The target was a transporter-associated domain-containing protein from Bacteroidota, possibly a single domain of it, with the sequence: MEEIIGDIKDEFDDEESGNKKIDDFTYIFEGKTMINDVCKAMALPTDTFETTRGDSDSLAGLVLEIAGKFPLVNEEVIAGDFTFVPLEINKNRLDKIRVVIREKETAA

The starting design was a 74-residue helical minibinder: SDRAGLARFADSMEYAIRRARSRRELYRAWRAQRSRLARLARRMGPSIERYFVAHFDNGDFRQGVRLLREFLAQ

The predicted pose of the binder on its target:
Amino acid sequence: MEEIIGDIKDEFDDEESGNKKIDDFTYIFEGKTMINDVCKAMALPTDTFETTRGDSDSLAGLVLEIAGKFPLVNEEVIAGDFTFVPLEINKNRLDKIRVVIREKETAA
Amino acid sequence: SDRAGLARFADSMEYAIRRARSRRELYRAWRAQRSRLARLARRMGPSIERYFVAHFDNGDFRQGVRLLREFLAQ
Repeated sequence: MEEIIGDIKDEFDDEESGNKKIDDFTYIFEGKTMINDVCKAMALPTDTFETTRGDSDSLAGLVLEIAGKFPLVNEEVIAGDFTFVPLEINKNRLDKIRVVIREKETAA
Repeated sequence: SDRAGLARFADSMEYAIRRARSRRELYRAWRAQRSRLARLARRMGPSIERYFVAHFDNGDFRQGVRLLREFLAQ
């Protein structure tokens, strides 16, 4: 049981080992994380990025689609209420991406 | 020309997307042409090279082809 949990944890930890909630509006994900899983982790509808993701399945692909170029480390890539910041780049991969959710005031 | 070469690459990958029986077969088709895409895109700029190669390296093959064709249509 413990080894099975450990194996599952290692798989999830590897897939989400760089995936962290910093606060209610700030998360860090590995770039390979699926967009639907990003939405789930942030407690957002799975269609949150439907208009901006193009045909991408990965968070890295979403960020590249929004940016329209390969961004630099620490470059802010903005789409609506979301700011994506590449924190780690390895060759042609955005390995870690900070996602910041801008809190909006509800219009009266 | 480099643009004609990129168009032929896009055609090749689009054919592979339509005909491949598995994701492994698509990855193999991509790997066989990765250096060619990189060289063609690099002549247009190293940022352009990284951008297009990244989509295919991520396994976002349909996105890579779509964006490449949009780039070429400009």

The site on the target comprised a polar, acidic loop (R53 to S58), a helix bearing A60, G61, L64 and E65, a second loop (G68 to F70), and strand and loop residues from I89 to L94. None of the binders was made or assayed; all structures and binding effects were computed.

## Round 1: Y51I

For Y51I, predicted binding to the target was about steady. In the binder's third helix, Y51 had rested against target L64, G68 and K69. Isoleucine retained L64 and K69 but lost G68, and binder Q63 lost its hydrogen bond to the backbone of target S56. A smaller hydrophobic residue apparently sufficed in this setting, but the starting design remained the current lead.

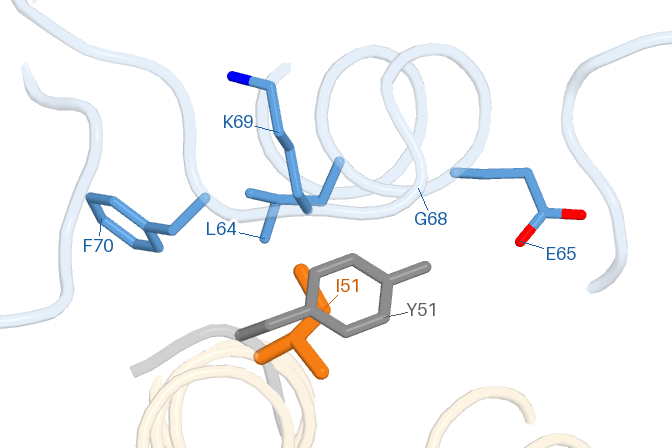
Y51I near target L64, G68 and K69, with the old side chain in gray, the new one in orange and target residues in blue. The close-ups each come from a single predicted structure, whose polar contacts are dashed; the text follows the consensus of the predictions, so the two can differ.

## Round 2: Q63L

Q63L seemed to diminish predicted affinity. Q63, in the binder's fourth helix, had hydrogen-bonded to the backbone of target D55, S56 and G61. The variant could not be placed reliably, so it could only be inferred that a bulky, branched hydrocarbon fitted poorly against this polar backbone.

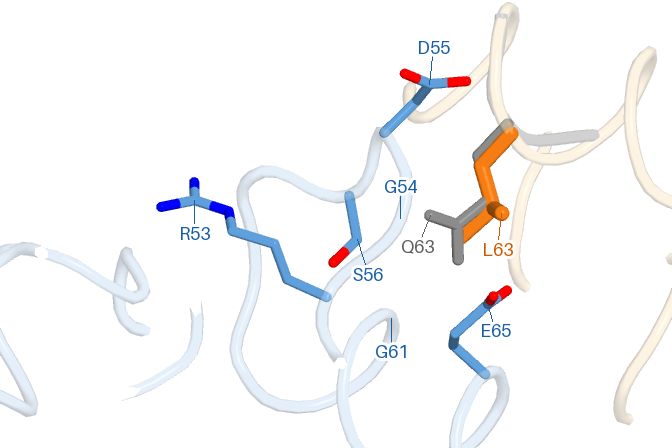
Q63L laid onto the earlier design's pose, beside target D55, S56 and G61.

## Round 3: R34Q/Q63D/L67N

The R34Q/Q63D/L67N change was predicted to hurt binding. Binder R34 and L67 had only grazed target N92 and E65, respectively. Aspartate at 63 may have been repelled by target D55 and E65, but no dependable complex emerged, and the three effects could not be separated.

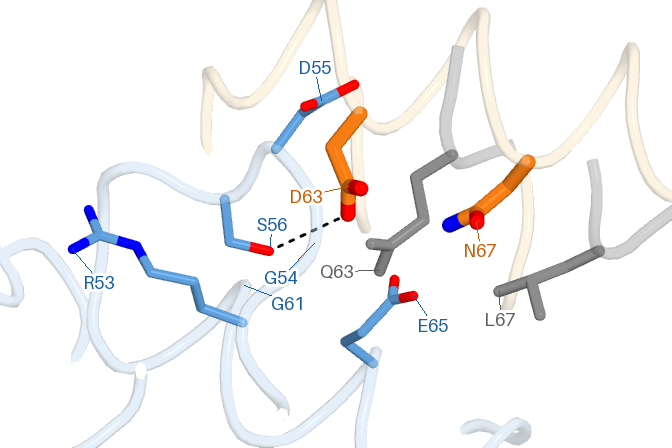
Q63D and L67N with target D55, S56, G61 and E65.

## Round 4: D60M

The computed effect of D60M on binding was unfavorable. From a binder loop, D60 had lain against target S56 and hydrogen-bonded to target S58 and the backbone of D57. Methionine is a poor acceptor of such bonds, a likely reason for the decline, although the variant's placement was uncertain.

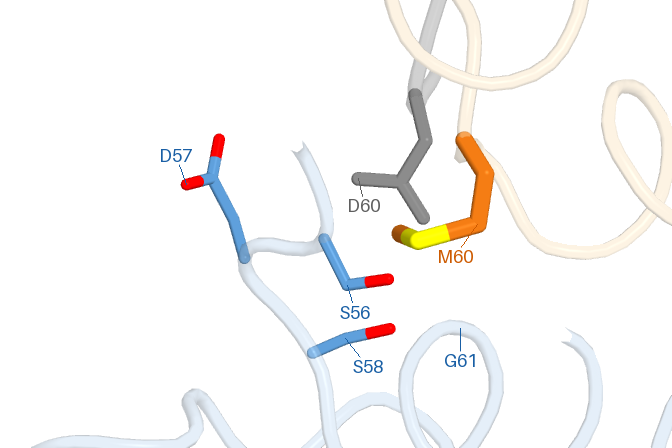
D60M with target S56, D57, S58 and G61.

## Round 5: R50E/R62M/R66P

Following R50E/R62M/R66P, the binder was expected to hold the target far less tightly. Binder R50 had contacted target F70 and the K91 backbone, R62 had brushed target D55, and R66 had formed salt bridges with target D55 and E65. No trustworthy pose was found. Losing three positive charges near an acidic site and putting proline in a helix were both plausible causes.

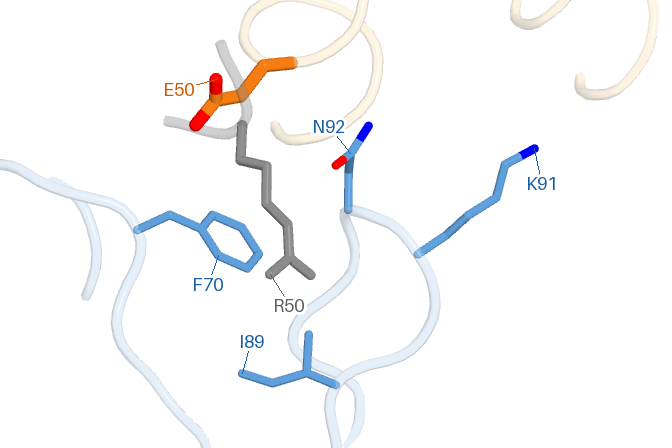
R50E with target F70, I89, K91 and N92.

## Round 6: D60K

Engineered into the current lead, D60K greatly loosened predicted binding. Binder D60 had sat near the like-charged target D57, so a positive residue might have looked attractive. Lysine, however, cannot accept hydrogen bonds as a carboxylate does, and the variant had no well-defined pose. Those bonds probably mattered more than the nearby repulsion.

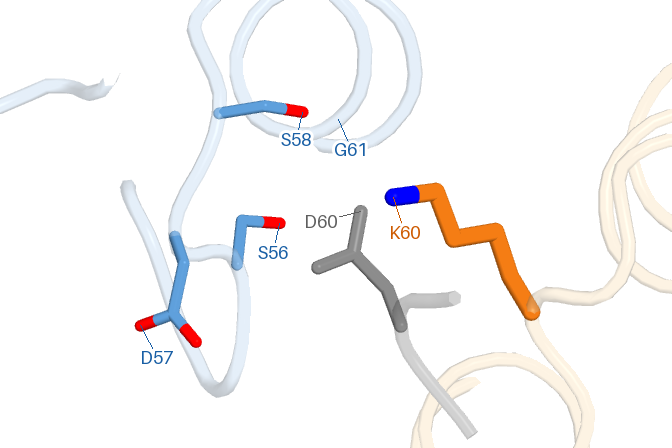
D60K beside target S56, D57 and S58.

## Round 7: Q63A

For Q63A, modelled binding was much higher, and the variant became the current lead. Alanine gave up the glutamine's hydrogen bonds but stayed against target D55 and S56, while binder L67 gained packing against target E65. The small side chain may have let the fourth helix settle where leucine had not. The glutamine's bonds were evidently dispensable here.

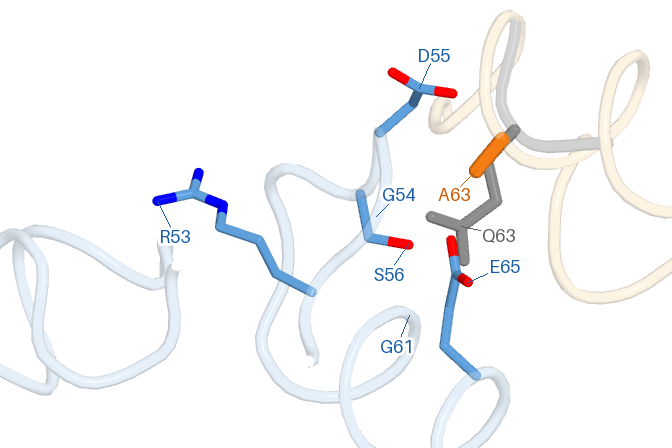
Q63A with target D55, S56, G61 and E65.

## Round 8: R50F

R50F appeared to diminish computed affinity sharply. In the binder's third helix, R50 had combined packing against target F70 with a hydrogen bond to the backbone of target K91. Phenylalanine could in principle supply the packing but not the bond. No reliable pose was obtained, so the value of the arginine's polar tip remained an inference.

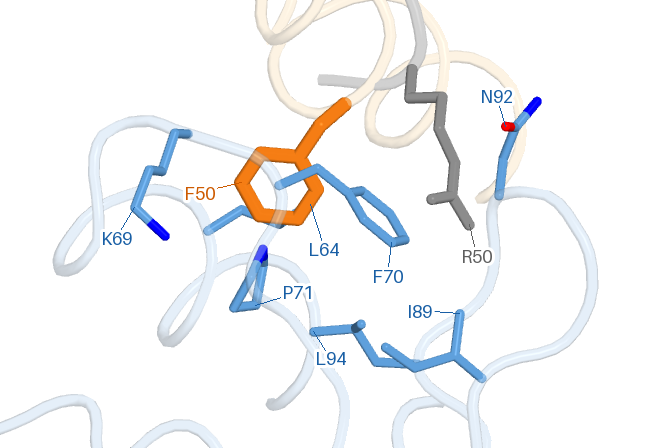
R50F laid onto the earlier design's pose, near target F70, I89 and N92.

## Round 9: R66P

The R66P change hurt predicted binding severely. The salt bridges to target D55 and E65 disappeared, leaving only a glancing contact with D55, and the binder shifted. Binder Y27, D57 and N58 gained contacts with target F12, N92 and A60, respectively. Against that, binder Y51 lost its hydrogen bond to the target L64 backbone, and A54 and L67 lost their packing against target N92 and E65. Both the missing charge and distortion of the fourth helix by proline may have contributed.

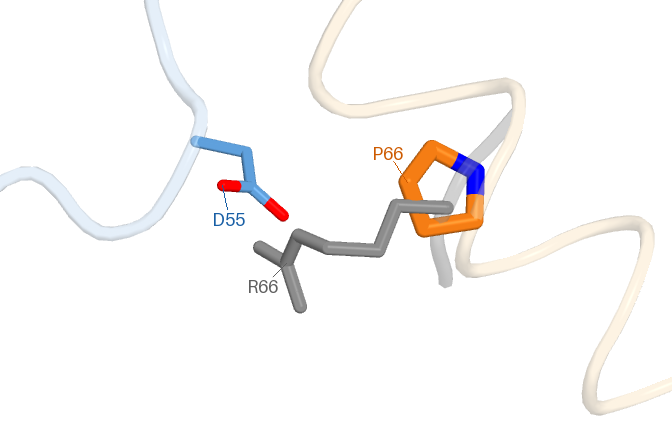
R66P near target D55, with the old binder laid onto the new pose.

## Round 10: Y51L

The modelled effect of Y51L on binding was unfavorable. In the current lead, Y51 hydrogen-bonded to the backbone of target L64. Leucine still touched target L64 and K69 but lost that bond and the G68 contact, and binder L67 no longer packed against target E65. The starting design had lacked this tyrosine bond, which may explain why isoleucine was tolerated in round 1.

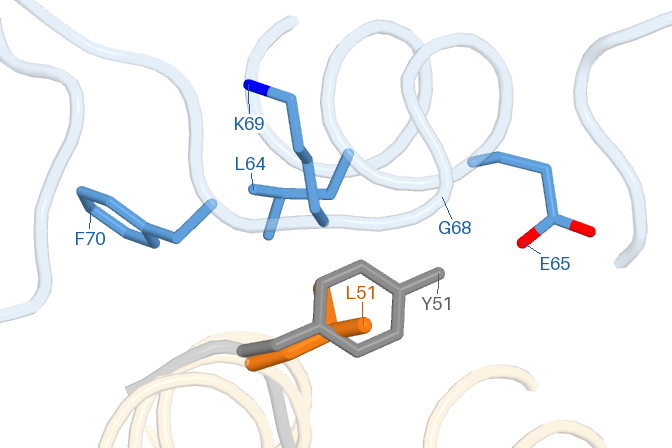
Y51L with target L64, G68 and K69.

## Round 11: N58S/D60Y/L67M

Following N58S/D60Y/L67M, the design was predicted to bind far less tightly. Binder N58 had only skimmed the target around A60, L67 had leaned on target E65, and D60 had hydrogen-bonded to target D57 and S58. The variant could not be positioned with confidence. Loss of the carboxylate was a likely contributor, given rounds 4 and 6, but was not isolated here.

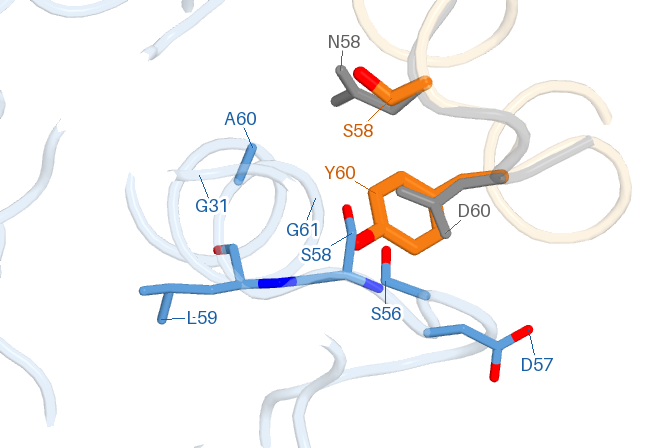
D60Y and N58S laid onto the earlier design's pose, near target S56, D57, S58 and A60.

## Round 12: D60E

Introduced into the current lead, D60E tightened predicted binding and was carried forward with Q63A. Glutamate preserved the hydrogen bonds to target D57 and S58 and also reached target G61. Binder D57 gained a hydrogen bond and packing with target N92, while binder A54 moved from target N92 to L64. Binder A63 and L67 lost contact with target S56 and E65, respectively. The extra methylene seemingly allowed a better fit while keeping the carboxylate engaged.

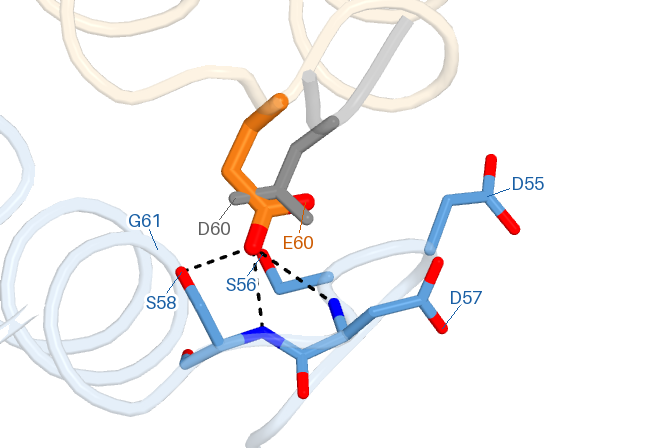
D60E with target S56, D57, S58 and G61.

## Round 13: G5E

For G5E, predicted binding was essentially unchanged. Position 5, in the binder's first helix, made no persistent target contact as either residue, and the change was not kept.

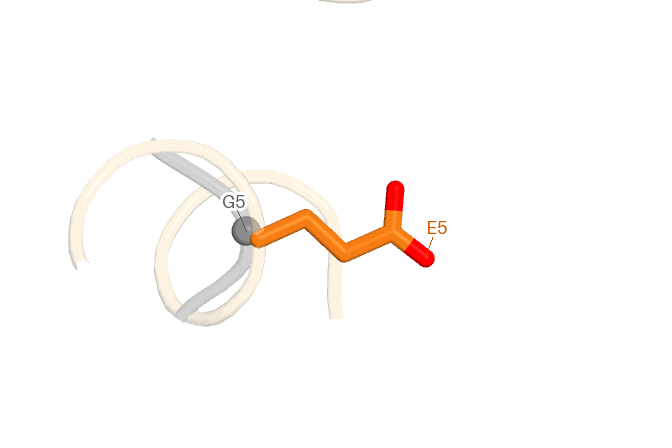
G5E, with no target residue close enough to be drawn.

## Round 14: M44L/H55L/A63Q

M44L/H55L/A63Q seemed to enhance modelled affinity, and all three changes entered the current lead. Binder position 44 had no lasting target contact before or after. L55 lay against target L64 as histidine had, perhaps as a better hydrophobic match. The restored Q63 traded contact with target D55 for S56 and G61, hydrogen-bonding to the G61 backbone and to E65. Binder A54 returned from target L64 to N92, and binder E60 and R66 added packing against target D57 and D55, respectively. No single change could be credited, so glutamine was not shown to be superior to alanine.

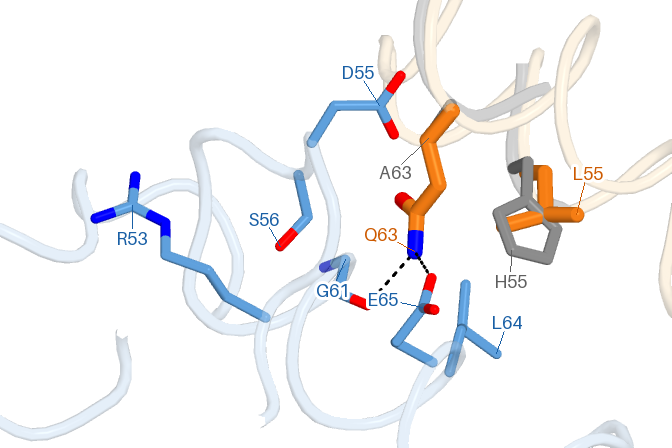
A63Q and H55L with target S56, G61, L64 and E65.

## Round 15: N58E

The N58E change was roughly neutral for predicted binding and was not retained. Binder N58 had touched target A60 and hydrogen-bonded to the backbone of target N92 and L94. Glutamate kept the A60 and L94 interactions but exchanged the N92 bond for packing against R93. Binder D57 lost its hold on target N92, while binder Q63 gained contact with target D55. The gains and losses apparently balanced.

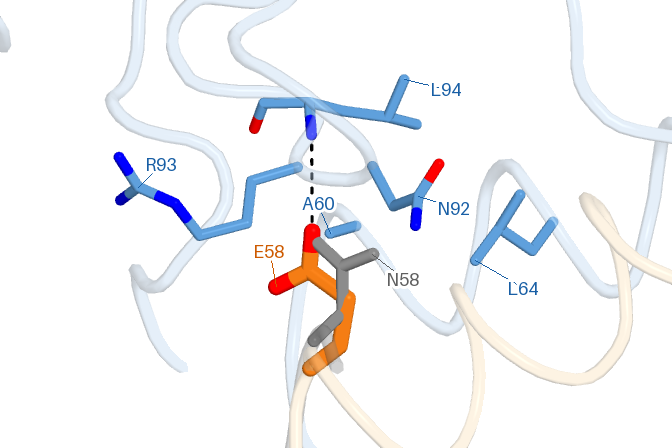
N58E with target A60, N92, R93 and L94.

## Round 16: R50A/E60M/R66E

The computed effect of R50A/E60M/R66E on binding was strongly unfavorable, and no credible pose resulted. The changes removed the arginine that engaged target F70, K91 and N92, took away the carboxylate bonded to target D57 and S58, and reversed the charge facing target D55 and E65. Any of these could have contributed.

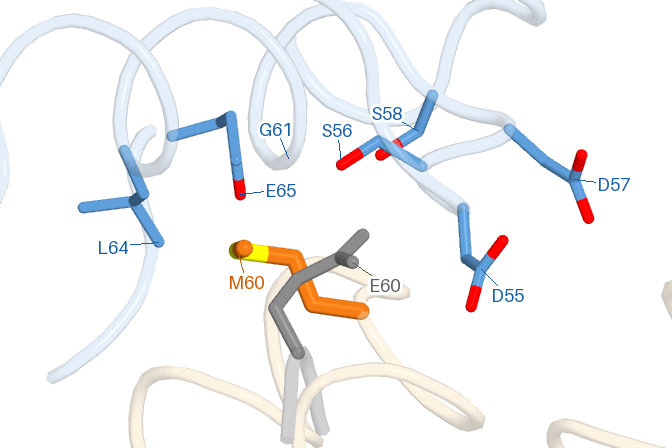
E60M with target S56, D57, S58 and G61.

## The final design

The best design was that of round 14, which differed from the start by M44L/H55L/D60E, position 63 having returned to glutamine. It was predicted to bind far better than the starting design, with a confidently modelled interface. Its sequence was: SDRAGLARFADSMEYAIRRARSRRELYRAWRAQRSRLARLARRLGPSIERYFVALFDNGEFRQGVRLLREFLAQ

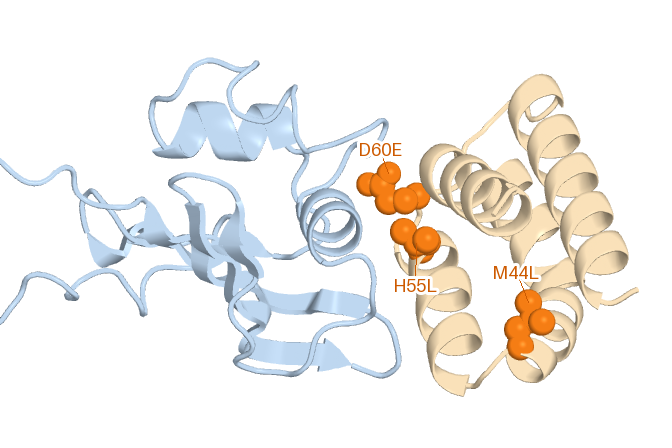
The final complex, with the target in pale blue, the binder in pale orange and side chains that differ from the start as orange spheres.

The predictions favored a carboxylate at binder position 60, glutamate over aspartate, to hydrogen-bond with target D57 and S58 despite the neighboring negative charge. They also favored keeping arginine at 50, against target F70, K91 and N92, and at 66, paired with target D55 and E65. Around target L64, the preferred design offered a hydrogen-bonding tyrosine at 51 and leucine at 55, although the leucine was never assessed alone. Binder A54, D57 and N58 engaged target N92, and position 58 also tolerated glutamate. Position 63 suited alanine or glutamine, depending on context, but not leucine. The predictions disfavored hydrophobic or positive residues at 60, phenylalanine at 50, leucine at 51 and proline at 66.